Designing a minibinder against an archaeal thioredoxin

The target was a thiol reductase thioredoxin from Archaea.

Target sequence: MSNLPAFSEPLENFLNKKGTLEEYLIVDFWAPWCMPCRVLDPVVEELSNDYRGKIGFYQIDADVHPKIAREYEVLGIPTLAFLKADNGKYSVEELGRIVGVQPKHRIEEKIKEYFYS

Starting binder sequence: SKETKRVVLFLLILLAPGQRQGARAALEAAREAVAHLERMVEREPDDETARAYLRYFREYIEKHPGEENQ

Here is the predicted structure of the unmutated complex.
Amino acid sequence: MSNLPAFSEPLENFLNKKGTLEEYLIVDFWAPWCMPCRVLDPVVEELSNDYRGKIGFYQIDADVHPKIAREYEVLGIPTLAFLKADNGKYSVEELGRIVGVQPKHRIEEKIKEYFYS
Amino acid sequence: SKETKRVVLFLLILLAPGQRQGARAALEAAREAVAHLERMVEREPDDETARAYLRYFREYIEKHPGEENQ
């Protein structure tokens, strides 16, 4: 039997903890064998700190999830997918992507273009 | 299908390691998203990706990802 803990949360805490995604997301498709992915990692880490609370940053290992990588036609890694979440439909929409290693300022230009234009 | 990859990616992100705050609420939302995915599979039973991830997420939810909550 389940414990049914949902009743015990105050309404205010429930509204603030809905299990929802940030409106804007960047997903890094990578793999352990990908040396250029390692070059990109510190750049993405800096951006995740810069945009804390505004953009969610996540990584997906393409070796662990080959079907979803194929569905998104991820033909080269690293690939940064720029997404908008629709929490009402439980889905994401891809707004654009960057394939390959790019310097921080180029990624920031794409953030501005895809999320803030 | 196009809708399938959008739902699957949403779920992968929702349940990713590091989602510490709202883990219970995230699992509740994941159950509703899985129900949505089930309806999509019912309409398109030969959707290979949807069927594979439906099994993956059902198992994930049943086991509760305690080892990934840091």
């Amino acid at each position: 039997m389940s414990n049914l803990p949902a009743f015990s949360e105050p309404l205010e805490n429930f509204l603030n903890k809905k299990g929802t995604l940030e409106e804007y997301l960047i997903v890094d498709f990578w793999a352990p064998w990908c040396m250029p992915c390692r070059v990109l990692d510190p750049v993405v880490e800096e951006l995740s700190n810069d945009y804390r609370g505004k953009i969610g940053f996540y990584q997906i290992d393409a070796d662990v999830h080959p079907k979803i990588a194929r569905e998104y036609e991820v033909l080269g890694i690293p690939t940064l997918a720029f997404l908008k979440a629709d929490n009402g439909k439980y889905s994401v929409e891809e707004l654009g992507r960057i394939v390959g290693v790019q310097p921080k300022h180029r990624i920031e230009e794409k953030i501005k273009e895809y999320f803030y234009s | 299908s196009k809708e399938t990859k959008r739902v699957v990616l949403f779920l992968l992100i929702l349940l990713a390691p590091g989602q510490r705050q709202g883990a219970r609420a995230a699992l509740e939302a994941a159950r509703e998203a899985v129900a949505h995915l089930e309806r999509m599979v019912e309409r398109e039973p030969d959707d290979e990706t949807a069927r594979a991830y439906l099994r993956y997420f059902r198992e994930y939810i049943e086991k509760h990802p305690g080892e990934e909550n840091q």

Every structure and every change in binding described here came from a computational prediction, and none was measured.

The first candidate combined S1Y, at the binder's N-terminus, with L12Q, in its first helix, and was predicted to weaken binding greatly. S1 had only grazed the target's E71, whereas L12 had rested against the target's H65 and I68. The variant could not be placed reliably, so its contacts were unknown. Losing a hydrophobic side chain was a plausible cause, but the two substitutions could not be separated. The starting sequence remained the working design.

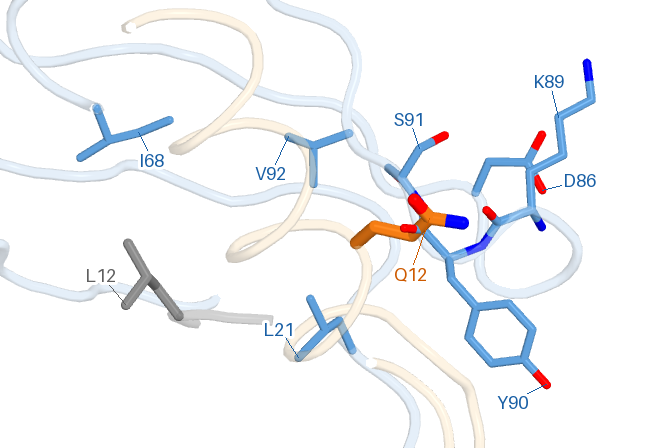
L12Q laid onto the earlier pose, with target I68, Y90 and V92 among the residues drawn; in close-ups, old side chains are gray, new ones orange and target residues blue. Each close-up shows one of several predicted models, with close polar atoms joined by dashes; the description keeps to bonds found in a majority of the models.

Next came L11F, also in the first helix, which was superior by the score. The leucine had made no lasting contact, while the phenylalanine reached the target's Y90. The binder shifted, giving up contacts from its second helix: A25 with target K18, and both A33 and a hydrogen bond from E32 with Y90. Packing one aromatic ring against another apparently outweighed those losses, and this became the working design.

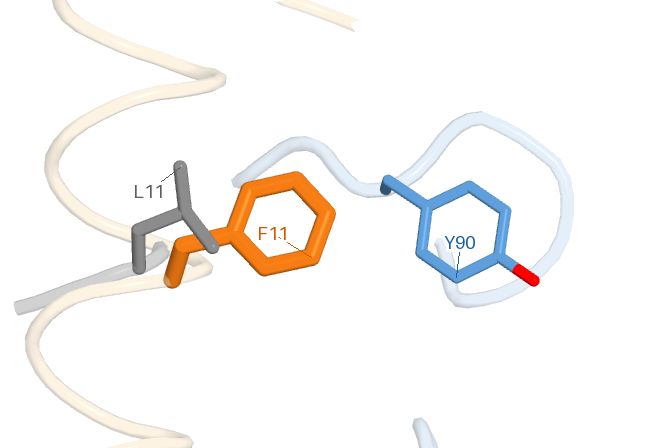
L11F with the target's Y90.

R6Q, near the start of that first helix, was expected to make little difference. Both arginine and glutamine lay against the target's V92 and formed a backbone-to-backbone hydrogen bond with it. That bond needs no particular side chain, and the positive charge seemed dispensable. The working design kept its arginine.

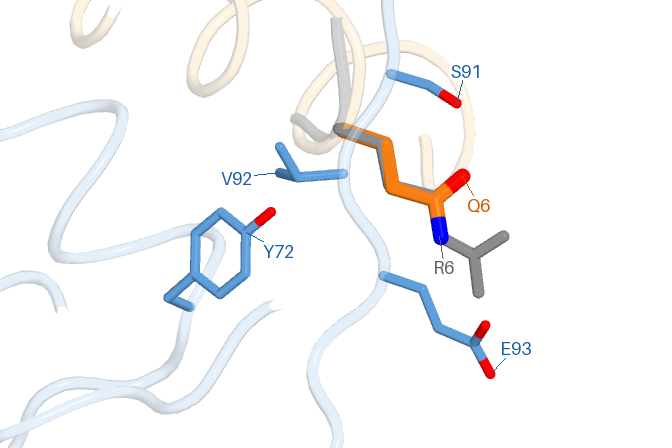
R6Q with target Y72, S91, V92 and E93.

Pairing I13F in the first helix with Y56W in the third was predicted to weaken binding. I13 had sat against the target's L21, V27 and Y58, and phenylalanine added L25, I60 and L83. However, tryptophan hardly reached the target's H65, on which Y56 had packed. The pose moved, binder L9 and L12 each lost a hydrophobic partner, and binder D47 came close to the like-charged target E71. Either larger ring might have displaced the binder, and neither was kept.

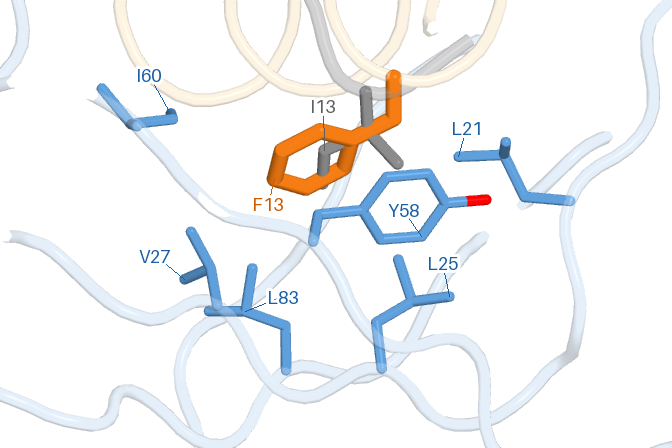
I13F among target L21, L25, V27, Y58, I60 and L83.

Y53T, in the third helix, was far inferior by the score. The tyrosine had hydrogen-bonded to the target's H65 and leaned on its I68. Threonine held on to neither, and the binder shifted. It also carries a hydroxyl, but was probably too short to bridge the gap. Y53 stayed.

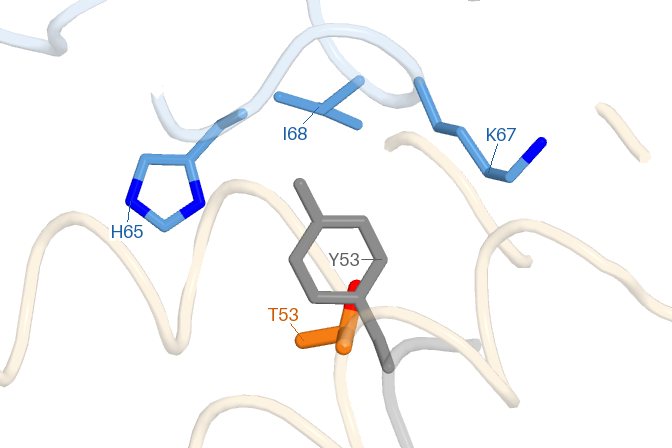
Y53T with target H65, K67 and I68.

Back in the first helix, L9F was expected to hurt. Leucine had nestled against the target's Y72, L83 and V92, and phenylalanine kept these while adding V27, F29 and I68. The contacts alone did not explain the result, although a rigid ring might have crowded this hydrophobic pocket. Touching more residues did not mean fitting better, and leucine was retained.

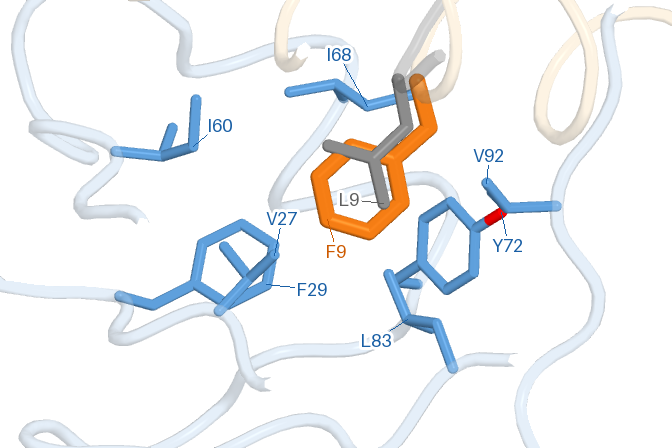
L9F among target V27, F29, I60, I68, Y72, L83 and V92.

A candidate carrying F10V and L14V, a helical turn apart, was predicted to weaken binding sharply. F10 had spread across the target's L21, N87, Y90, S91 and V92, while L14 had met its G19 and L21. No trustworthy pose emerged with the valines. They offer less hydrophobic surface and suit a helix less well, so either could have contributed. Both were dropped.

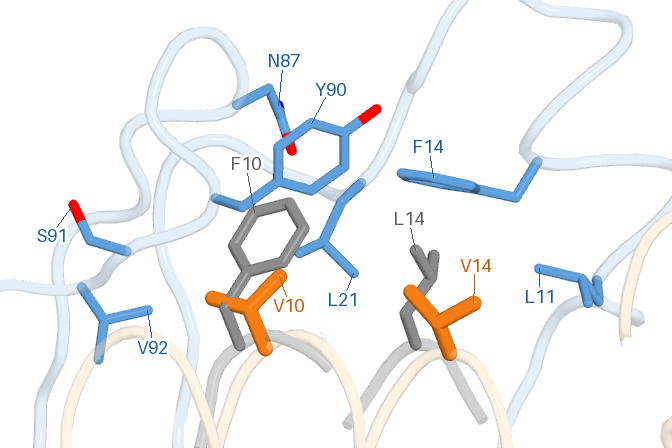
F10V and L14V with target residues including L21, N87, Y90, S91 and V92.

F10Y came out about level by the score. Tyrosine kept the phenylalanine's packing partners and added a hydrogen bond to the target's N87, with some movement of the binder. A new hydrogen bond replaces bonds to water, which may be why it brought no clear gain. The working design continued with F10.

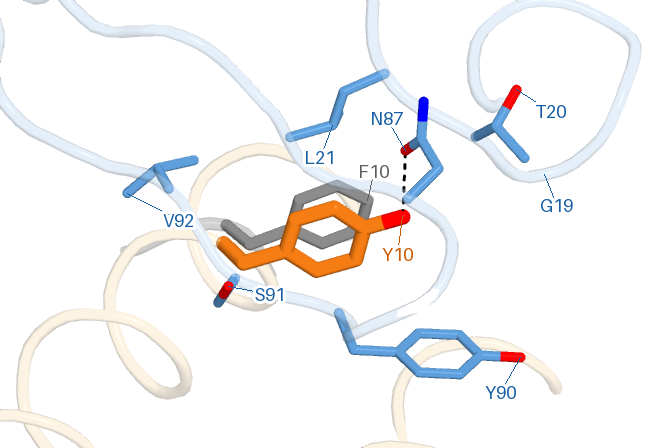
F10Y with target residues including L21, N87, Y90 and V92.

With Y53H, binding was predicted to weaken. Like tyrosine, histidine hydrogen-bonded to the target's H65 and packed against I68, so the difference was not evident from the contacts. Its smaller, more polar ring may have covered I68 less well, which would fit the larger loss with threonine. Tyrosine again stayed.

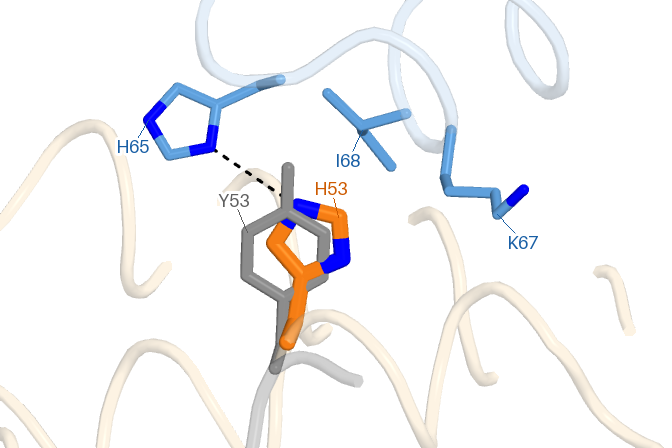
Y53H with target H65, K67 and I68.

R6N together with A16Q, toward opposite ends of the first helix, was expected to help. Asparagine preserved the packing and backbone bond with the target's V92 and added a hydrogen bond to its Y72. Where alanine had only brushed the target's Y58, glutamine packed against it and bonded to the backbone of target Q59. Binder L9 also gained target I60, and binder T49 gained target K67. The amides may have secured the helix at both ends, though neither could be credited alone. Both entered the working design.

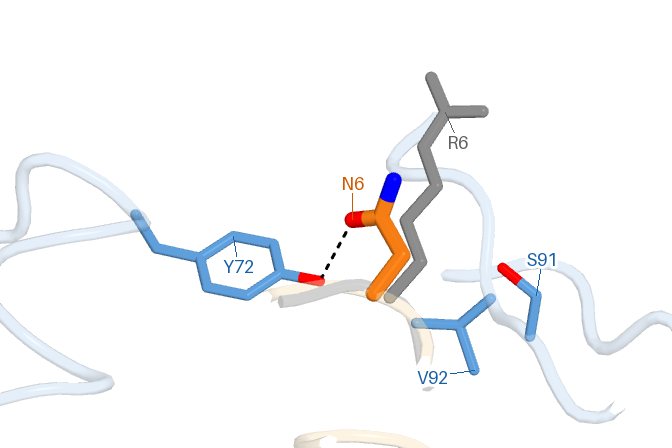
R6N with target Y72, S91 and V92.

N6F was then predicted to weaken binding substantially. The hydrogen bond to the target's Y72 disappeared, as did the backbone bond to V92. In a shifted pose, the ring lay against the target's L21, N87, Y90 and S91, much the same surface that binder F10 had used. Since arginine, glutamine and asparagine had all allowed the backbone bond, the bulky hydrophobic ring probably drew the helix out of position. N6 was kept.

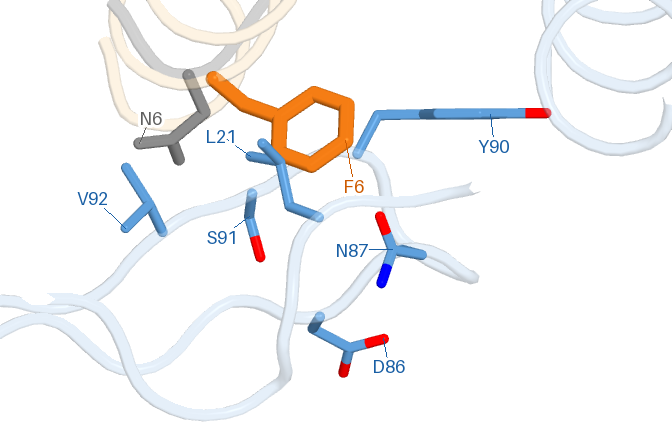
N6F with target residues including L21, N87, Y90 and S91, the old binder laid onto the new pose.

Q19E, farther along the first helix, was expected neither to help nor to hurt. Glutamine had no consistent partner, while glutamate formed a salt bridge with the target's R52, outside the main site. Exposed charge pairs often yield little because water competes for both partners, and that may have applied here. The substitution was not carried forward.

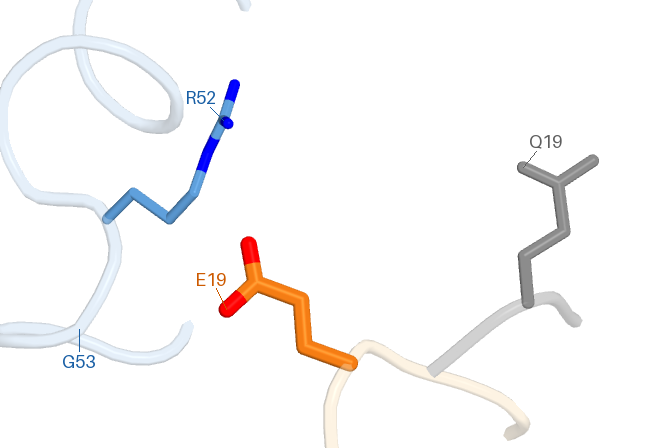
Q19E with target R52 and G53, the old binder laid onto the new pose.

Reversing a charge in the second helix with E32R also left predicted binding about the same. In the working design's model, E32 was once more packed against and hydrogen-bonded to the target's Y90, whereas arginine only skimmed its G19. The glutamate's contact therefore seemed to matter little. The working design was unchanged.

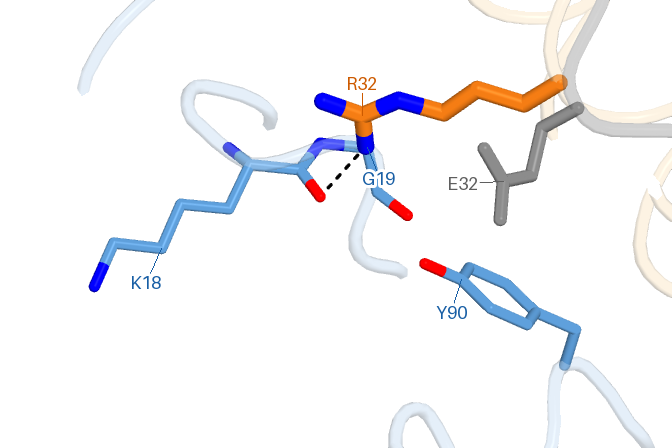
E32R with target K18, G19 and Y90.

By the score, L12F was markedly inferior. The ring kept the leucine's contacts with the target's H65 and I68 and added I60. But binder L9 lost its own contact with I60, binder Q16 lost its bond to the target's Q59 backbone, and binder T49 left target K67. The extra bulk appeared to disturb its neighbours, and leucine remained.

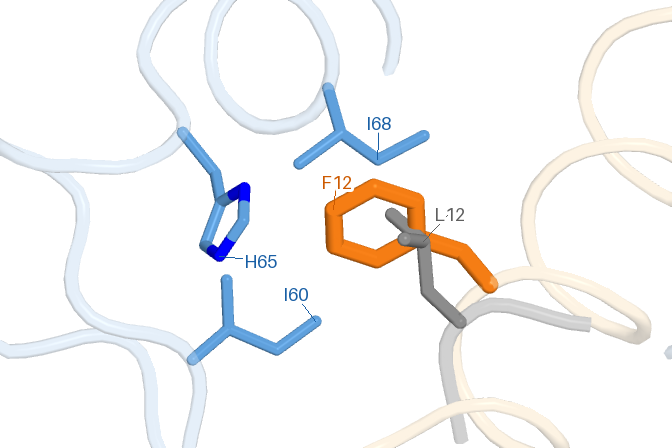
L12F with target I60, H65 and I68.

L9N was expected to hurt badly. Asparagine hydrogen-bonded to the target's Y72 and still touched V92, but no longer reached I60 or L83. Binder K5 also traded its bond with Y72 for one to the backbone of target E71. Placing a polar amide in a hydrophobic pocket probably cost more than its hydrogen bond returned, and the candidate was set aside.

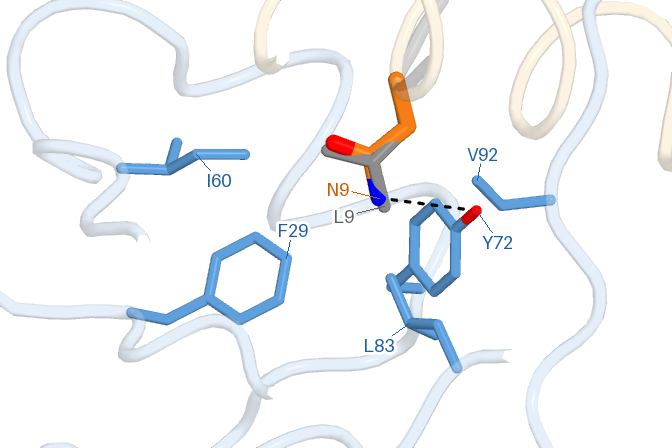
L9N among target F29, I60, Y72, L83 and V92.

The combination of L9H and R20K, both in the first helix, was inferior by the score. Histidine bonded to the target's Y72 and touched F29 and V92, but gave up I60 and L83. Lysine lost the contact that arginine had made with the target's Y58. The poorer hydrophobic fit at position 9 echoed the asparagine result, though the lysine might have shared the blame. Neither was adopted.

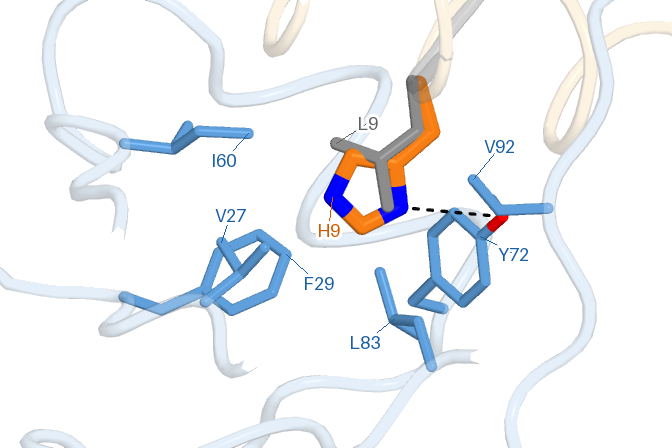
L9H among target V27, F29, I60, Y72, L83 and V92.

P17A, within the first helix, was predicted to strengthen binding. Proline had no stable contact, while alanine settled against the target's Y58. Binder I13 gained target L25, and binder R20 formed a hydrogen bond to the backbone of target F57. Proline lacks the amide hydrogen that a regular helix needs, so removing it probably let this stretch lie better along the target. This became the working design.

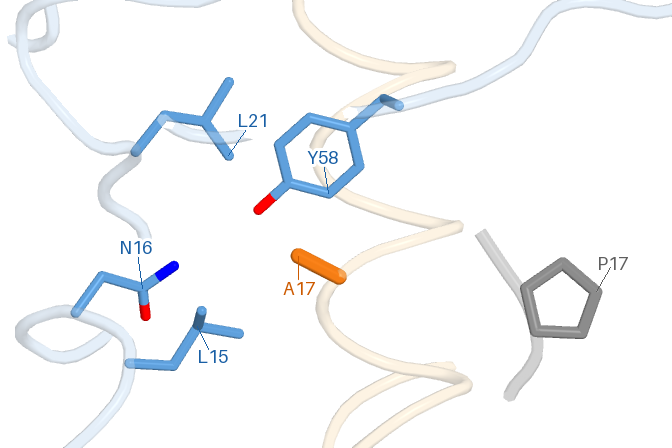
P17A with target L15, N16, L21 and Y58, the old binder laid onto the new pose.

L9W with R20M was expected to hurt considerably. Tryptophan kept the target's Y72, L83 and V92 but lost I60, as did binder L12. Methionine still met the target's Y58, but lacked the arginine's contact with target L4 and its bond to the F57 backbone. An oversized ring and a lost hydrogen bond were both plausible causes, and neither substitution was kept.

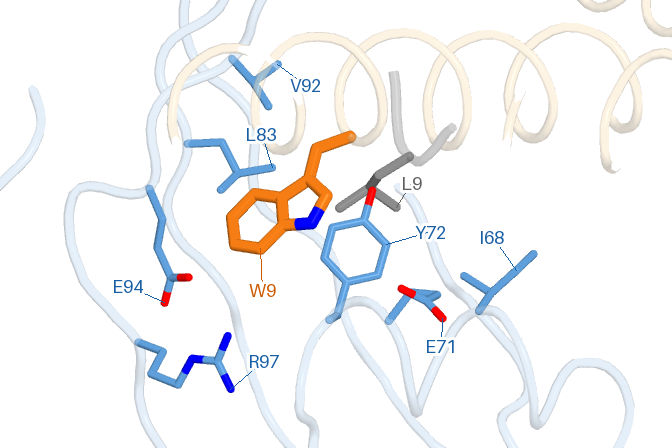
L9W with target residues including I68, Y72, L83 and V92.

The best design overall thus carried R6N, L11F, A16Q and P17A. It was far superior to the start by the score, and its interface was predicted with confidence.

Final binder sequence: SKETKNVVLFFLILLQAGQRQGARAALEAAREAVAHLERMVEREPDDETARAYLRYFREYIEKHPGEENQ

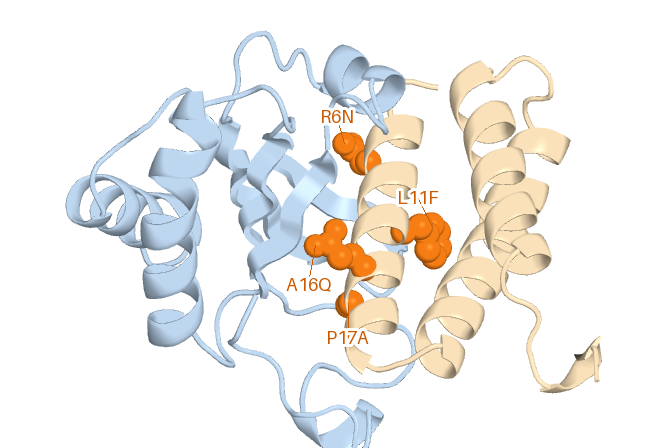
The whole final complex, with the target pale blue, the binder pale orange and side chains that differ from the start shown as orange spheres.

Taken together, the predictions favored a first helix with a closely fitted hydrophobic face. Leucine suited binder position 9, against target I60, Y72, L83 and V92, and position 12, against target I60 and H65. Binder I13 and L14 completed that face around target L21, though they were changed only in pairs with other positions. Aromatic rings suited the surface around target Y90, with phenylalanine or tyrosine at binder position 10 and phenylalanine at 11.

Around that core, the predictions favored a polar residue at binder position 6 that preserved the backbone bond to target V92, with asparagine there and glutamine at 16 supported as a pair. Alanine at 17 was preferred to proline, and let binder R20 reach the target's F57 backbone. In the third helix, position 53 did best with tyrosine, spanning target H65 and I68. The changes to avoid were aromatic rings at binder positions 6, 9 and 12, polar side chains at 9, and smaller residues at 53, while changing the charge at 19 or 32 offered no predicted gain.